Interviewer: The target is the N-terminal domain of a Streptomyces bifunctional DNA primase/polymerase.

Its sequence is: MRAYFLLYAPYGPDMATPENTPRRWAPFLDPDGSTLDRLRHAGPGSTSLVPVGSAWDTVGGRWEALVITPLERGLAALDALDLPLDGGHPVIADHARSELIVLVPEGTAARAVDGGPQAVRALTAGTWLVVPHGPTGGYVAEWLSRPTPGGARYVDPVRLCEAVLAAEARREEHARAC

The starting minibinder, 72 residues long, is: TEEEELLVIELIRIKQQGNDPGSVEKIAKELKKKIKKQTPSQLEKGLDKIMEMAAENEKPLPISEVIKMLKE

In silico complex, binder last:
């Protein structure tokens, strides 16, 4: 019955890999050359200054933000949450400083980072954010995902911080293997 | 003007993350080389006023417009 077992029972040690994590956001870490050219040459009108906590028409109301450094960790966190690219979640990349900016509901940013990951900082009222101007923006502020016309569908800031912590733990484990 | 945009954005972000007087002064001096009508101190104070106005107005202010206002 050995041959029957080989046909109907998969052999081998469990070679489970971490590849069950989606890779929707990770490709934004390394845009292709034509994309980089477009972002770098978008010009001085490609960005705007906007007060945090303002009534910003693009997001459909008042907002706050989480800033995740480095960009790779923020992208990995979004992949771990399995968020769709077209879900209306407001997500901005700053390629020049290697940061991910995720917009969150007003009043939620500071609480979400309290006692949480050091890679994440909150932006609340009393400061400003450099944001994309127009449909895409530029190299220092690019929309990776835009709010829907009906307004933002915010990422849960607590779940995002948990995902960042998990991504940090995986990076530290890998670094020890070197 | 791209250089001016990057310098203005860098200055805004350093001020957002907390005060580092040495870094702020360095960037303001580089910006002065592009906007020669004003001293570095005047550029820094001018930017502070523009950012205060933007906060009160609650509308996105294009960085190109910030640069124009600094050049007046």
């Amino acid at each position: 019955m050995r041959a029957y077992f080989l046909l109907y029972a998969p052999y081998g040690p469990d070679m489970a890999t971490p590849e069950n994590t989606p890779r929707r956001w990770a490709p934004f870490l390394d845009p292709d050359g034509s994309t980089l050219d477009r972002l770098r040459h978008a010009g001085p009108g490609s960005t705007s200054l906007v007060p945090v906590g303002s009534a910003w028409d693009t997001v459909g109301g008042r907002w706050e933000a989480l800033v995740i450094t480095p960009l790779e960790r923020g992208l990995a966190a979004l992949d771990a949450l399995d968020l769709p690219l077209d879900g209306g979640h407001p997500v901005i990349a700053d390629h020049a400083r290697s940061e991910l900016i995720v917009l969150v509901p007003e009043g939620t940013a500071a609480r979400a980072v309290d006692g949480g990951p050091q890679a994440v900082r909150a932006l609340t009222a009393g400061t400003w954010l450099v944001v994309p101007h127009g449909p895409t923006g530029g190299y220092v502020a690019e929309w990776l995902s835009r709010p829907t016309p009906g307004g933002a569908r915010y990422v849960d800031p607590v779940r995002l911080c948990e995902a960042v912590l998990a991504a940090e733990a995986r990076r530290e484990e890998h670094a020890r293997a070197c | 003007t791209e250089e001016e945009e990057l310098l203005v954005i860098e200055l805004i972000r350093i001020k957002q993350q907390g005060n580092d007087p040495g870094s702020v002064e360095k960037i303001a001096k580089e910006l002065k080389k592009k906007i020669k009508k004003q001293t570095p101190s005047q550029l820094e104070k001018g930017l502070d006023k523009i950012m205060e106005m933007a906060a009160e107005n609650e509308k996105p202010l294009p960085i190109s417009e910030v640069i124009k206002m600094l050049k007046e």

What is the site like?

Designer: It centers on target strands around L49 and W128, with flanking loops and R62 and R97 nearby. All structures here are modeled, so every effect on binding is a prediction, not a measurement.

Interviewer: The first candidate is L61D, in a binder loop whose backbone hydrogen-bonds to that of target L49. What happens?

Designer: It is predicted to be very harmful. The binder no longer docks convincingly, perhaps because a charge is poorly tolerated beside this backbone pairing.

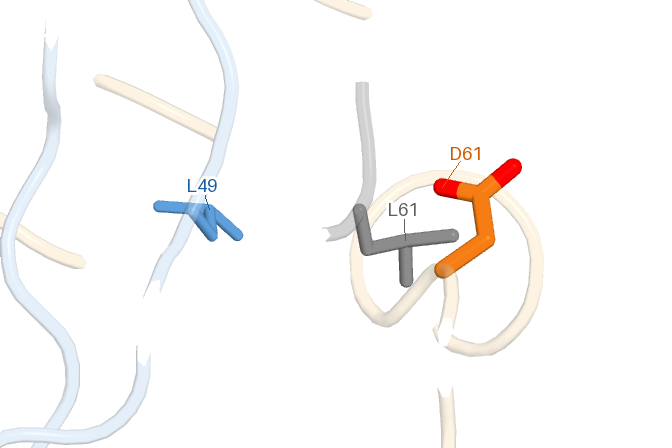
L61D near target L49, with the old side chain gray, the new one orange and target residues blue. These views use one predicted model apiece and draw its polar contacts as dashes; some don't hold up in repeat predictions, and the text doesn't count them.

Interviewer: And E58V? That loop glutamate rests against target S54 and forms a salt bridge with R62.

Designer: Affinity is expected to fall. Valine only grazes target A55, W56 and D57, and has no charge to pair with R62.

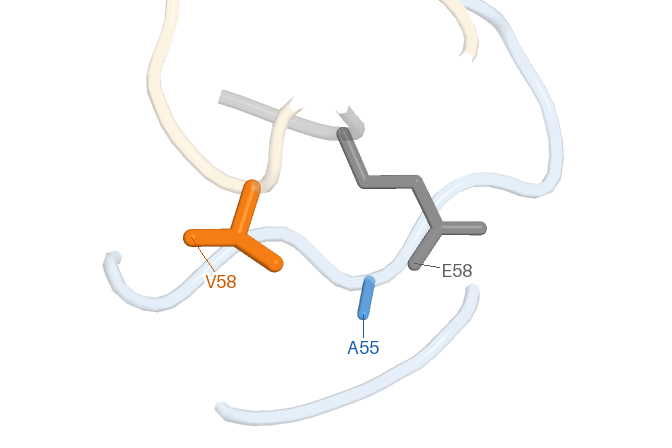
E58V near target A55, with the old binder overlaid on the new pose.

Interviewer: In the binder's third helix, A55 hardly reaches target P51 and W128. What does A55R do?

Designer: It is predicted to be helpful, and enters the working design. Arginine lies against both residues, its long chain apparently spanning a gap that alanine leaves.

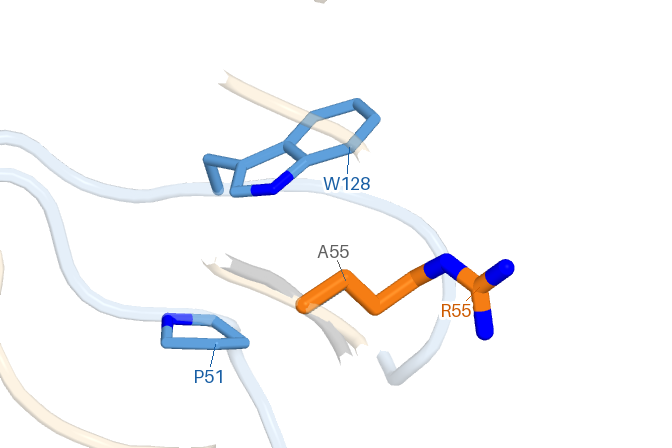
A55R with target P51 and W128.

Interviewer: What about R13F, in the first helix? The arginine has a salt bridge to target D94 and a hydrogen bond to the V140 backbone, and sits against R97.

Designer: This is expected to enhance affinity, so it stays. Phenylalanine keeps the R97 contact, and relief from charge repulsion probably outweighs the lost polar bonds. Elsewhere, binder P60 loses contact with target W56.

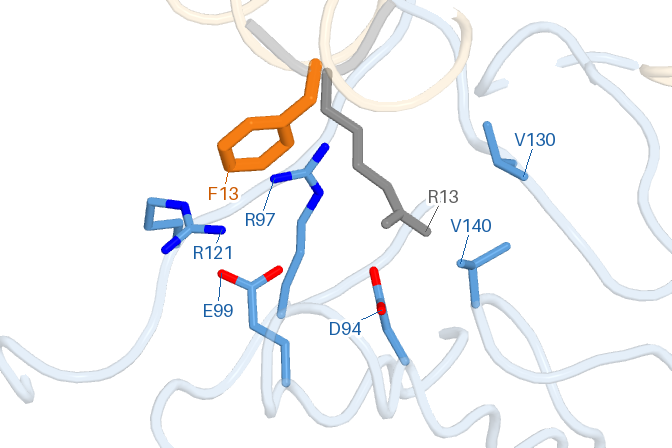
R13F with target D94, R97, V130 and V140.

Interviewer: How does E58D fare, shortening the acid that meets target S54 and R62?

Designer: It is predicted to be helpful and is carried forward. Aspartate keeps both contacts and adds a hydrogen bond to the target A55 backbone, suggesting a closer fit. Binder P60 regains target W56, and binder M51 meets L49.

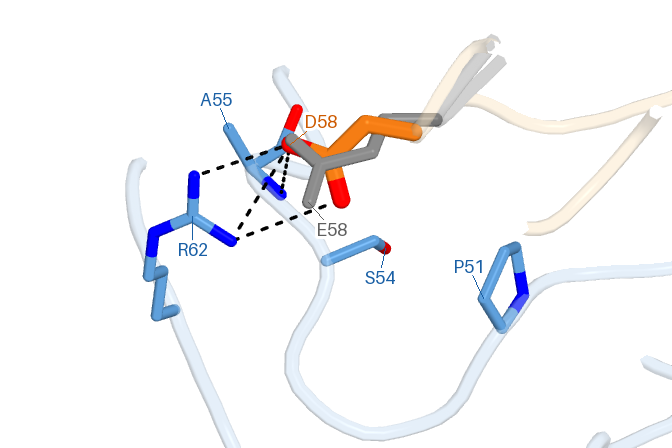
E58D with target S54, A55 and R62.

Interviewer: In the working design, R55 lies against target G126 and W128 and hydrogen-bonds to the G126 backbone. What about R55W?

Designer: A large reduction in affinity is expected. Tryptophan touches target P51 and A125 through W128 but loses the hydrogen bond, which broader contact apparently cannot replace.

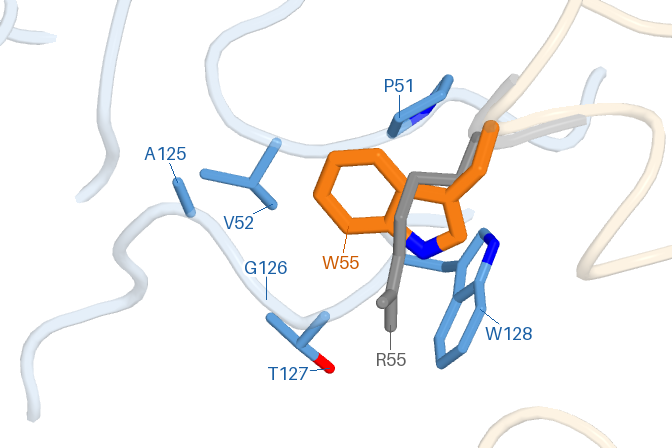
R55W with target P51 and A125 through W128.

Interviewer: Take E2P, I9A, R55K and L61G together. In the first helix, E2 touches target H41, and I9 touches V130 and V140; R55 bonds to G126 and L61 to L49.

Designer: The combination is predicted to be very harmful, and no reliable binding mode emerges. Lost hydrophobic bulk or a floppier loop could contribute, but no single replacement can be blamed.

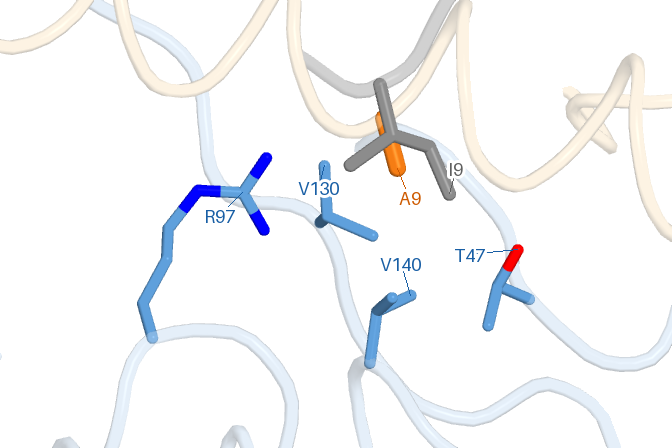
I9A with target T47, R97, V130 and V140.

Interviewer: And D58T, replacing the aspartate that engages target S54, A55 and R62?

Designer: It is expected to reduce affinity sharply. Threonine only skims S54 and A55, and binder M51 loses target L49. As with valine, the missing salt bridge is the likely cause.

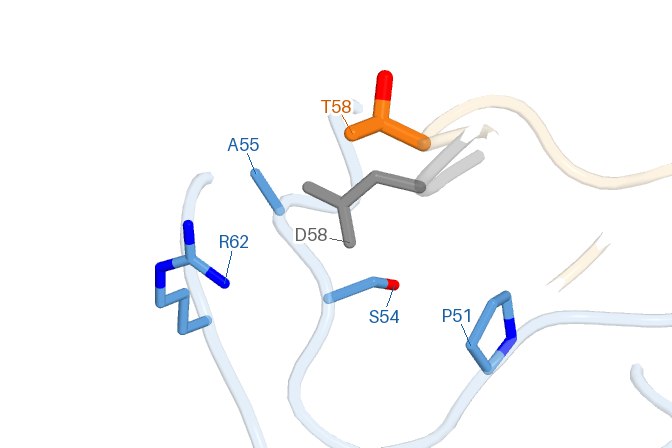
D58T with target S54, A55 and R62.

Interviewer: E10, in the first helix, just brushes target R97. What comes of E10W?

Designer: The prediction is that it is harmful. Tryptophan does settle against R97, so contacts alone don't explain this; losing a negative charge near that arginine may matter.

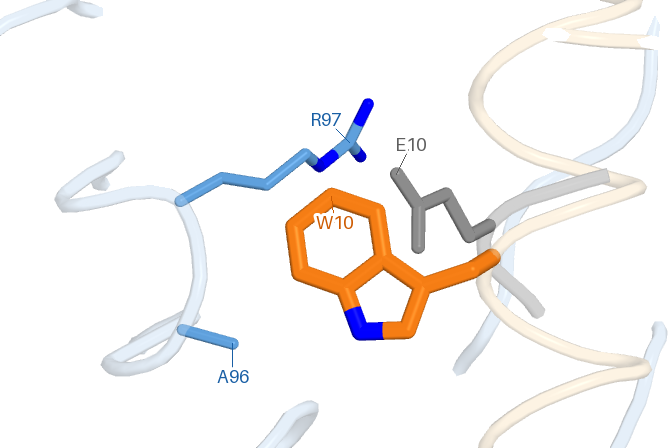
E10W with target A96 and R97.

Interviewer: What about L61F, at the backbone pairing with target L49?

Designer: Reduced affinity is expected. The hydrogen bond survives, leaving no clear explanation in the contacts. Leucine may simply support the loop's shape better than phenylalanine or aspartate.

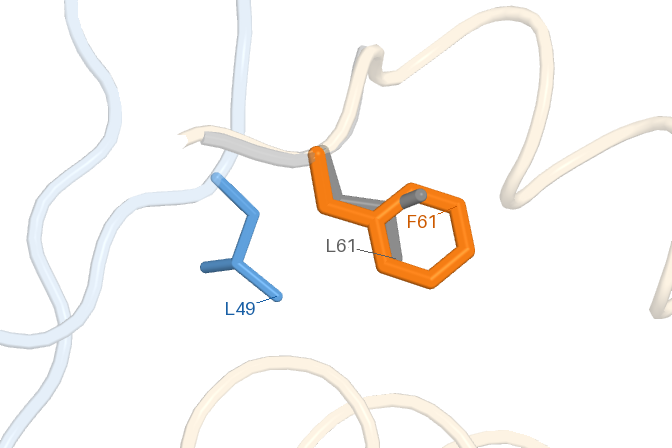
L61F beside target L49.

Interviewer: Consider E2K, E5I, Q16M and E52D. E2 touches target H41, while E5 touches P44 and hydrogen-bonds to T47. Q16 rests on W128 and bonds to its backbone, and E52, in the third helix, grazes it.

Designer: Together they are predicted to be very harmful. I5 still touches target P44, M16 meets W128 and L129, and binder I12 gains V130, but the hydrogen bonds from positions 5 and 16 vanish. K2 and D52 make only glancing contact. The lost bonds may matter, though their effects aren't separable.

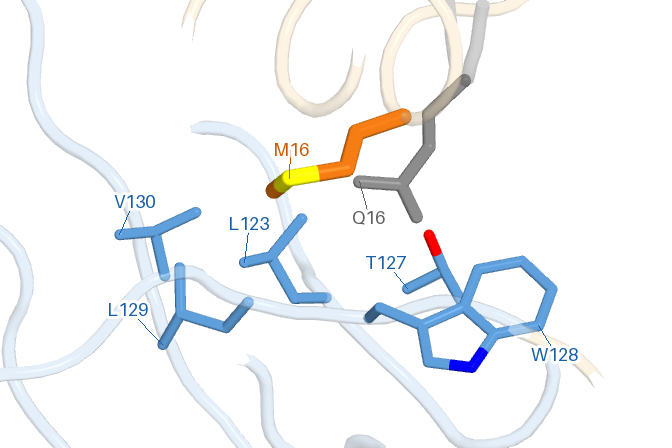
Q16M with target T127, W128, L129 and V130.

Interviewer: M51, in the third helix, nestles against target L49 and W128, and its backbone hydrogen-bonds to W128. How about M51K?

Designer: Affinity is expected to drop steeply. Lysine keeps the W128 interactions but loses L49, and binder Q16 no longer rests on W128, although I12 gains target V130. A charge probably suits this hydrophobic patch poorly.

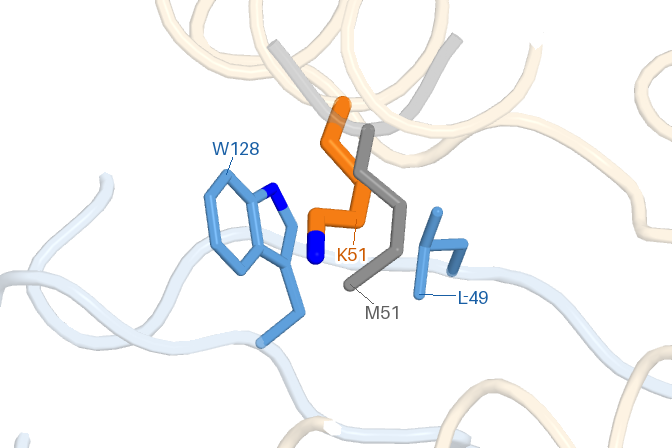
M51K with target L49 and W128.

Interviewer: What of E10Y, F13T, L61D and P62L? E10 skims target R97, F13 leans on it, L61 pairs with L49, and loop residue P62 lightly touches T47, S48 and H133.

Designer: This candidate is predicted to be very harmful, with no dependable docked structure. L61D does that alone in the starting design, so it may suffice here.

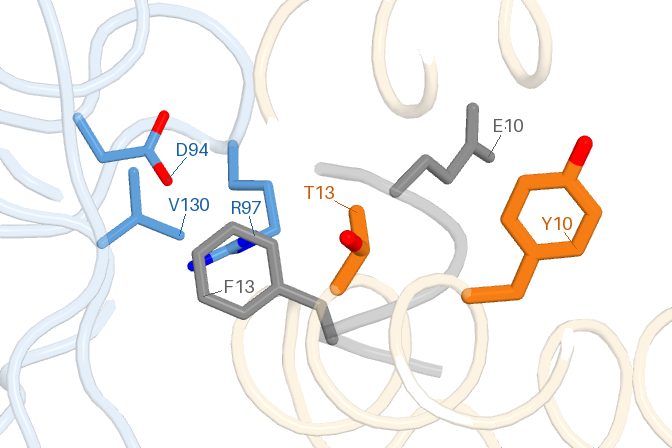
F13T and E10Y with target D94, R97 and V130.

Interviewer: I67, in the fourth helix, has only faint contact with target P44. What does I67Y do?

Designer: It is expected to reduce affinity greatly. Tyrosine finds no lasting target contact. Binder E2 loses target H41, E5 its bond to T47, and Q16 its packing against W128, suggesting that the larger ring disturbs the helices' arrangement.

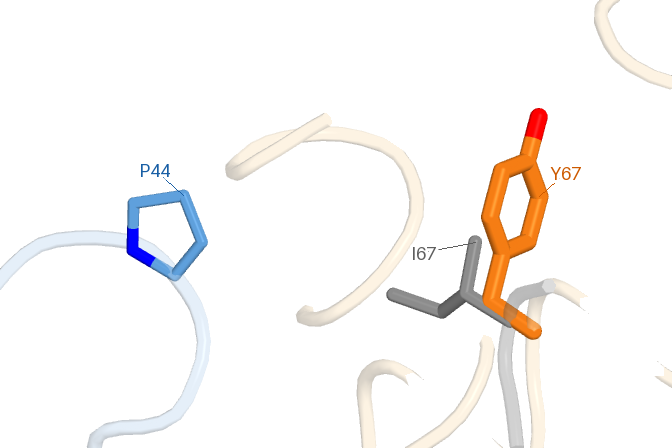
I67Y near target P44.

Interviewer: And R55M, in place of the arginine that bonds to target G126 and lies against W128?

Designer: The model predicts it to be very harmful. Methionine contacts target P51, G126, T127 and W128 but, like tryptophan, lacks arginine's hydrogen bond and charge. Packing alone seems insufficient.

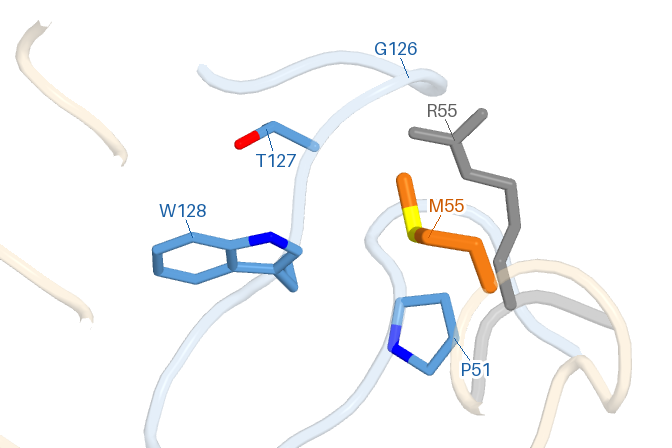
R55M with target P51, G126, T127 and W128.

Interviewer: How about L6F, Q16S, D58E and P60E? L6, in the first helix, grazes target V140; Q16 bonds to W128; D58 engages S54, A55 and R62; and loop residue P60 touches V50 and W56.

Designer: This set is expected to enhance affinity and becomes the working design. E60 hydrogen-bonds to target S48, W56 and H133. E58 keeps S54 and R62 but loses A55, the S16 backbone bonds to T127, and F6 has no consistent contact. Binder I12, R55 and P62 gain target V130, P51 and H133, respectively. The E60 network is a plausible reason, but no candidate isolates it.

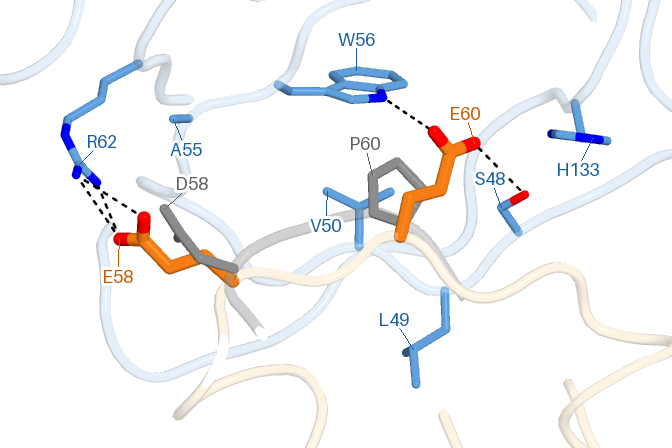
P60E and D58E with target S48, A55, W56, R62 and H133.

Interviewer: Which design comes out best?

Designer: That one, with a confidently modeled interface and much stronger predicted binding than the start. It carries L6F, R13F, Q16S, A55R and P60E, with position 58 back to glutamate.

Its sequence is: TEEEEFLVIELIFIKSQGNDPGSVEKIAKELKKKIKKQTPSQLEKGLDKIMEMARENEKELPISEVIKMLKE

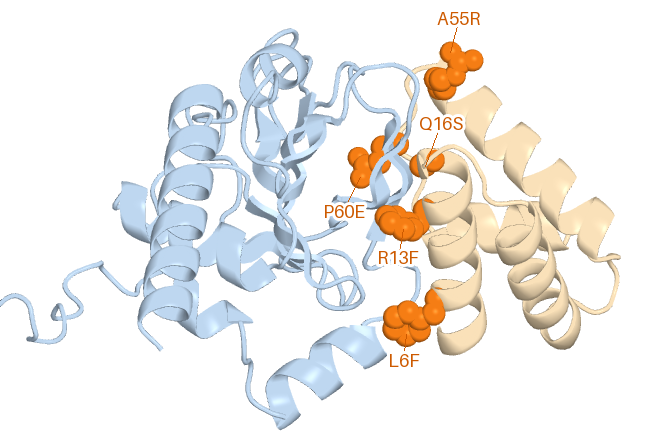
The final complex, with the target pale blue, the binder pale orange and side chains that differ from the start as orange spheres.

Interviewer: So what does this target want from a binder?

Designer: The predictions favor backbone pairing from binder L61 and I63 to target L49 and T47, with leucine at 61. They favor hydrophobic I9, I12 and M51 against the patch formed by target L49, W128 and V130. Binder position 55 does best with arginine beside target G126 and W128, 58 with an acid for R62, and 13 with phenylalanine against R97, where E10 also makes a salt bridge in the final model. Glutamate at 60 looks promising, though it appears only alongside other replacements.

They disfavor lysine at 51, aspartate or phenylalanine at 61, valine or threonine at 58, methionine or tryptophan at 55, and large rings at 10 or 67. Extra contact is a poor trade when it costs a well-placed charge or hydrogen bond.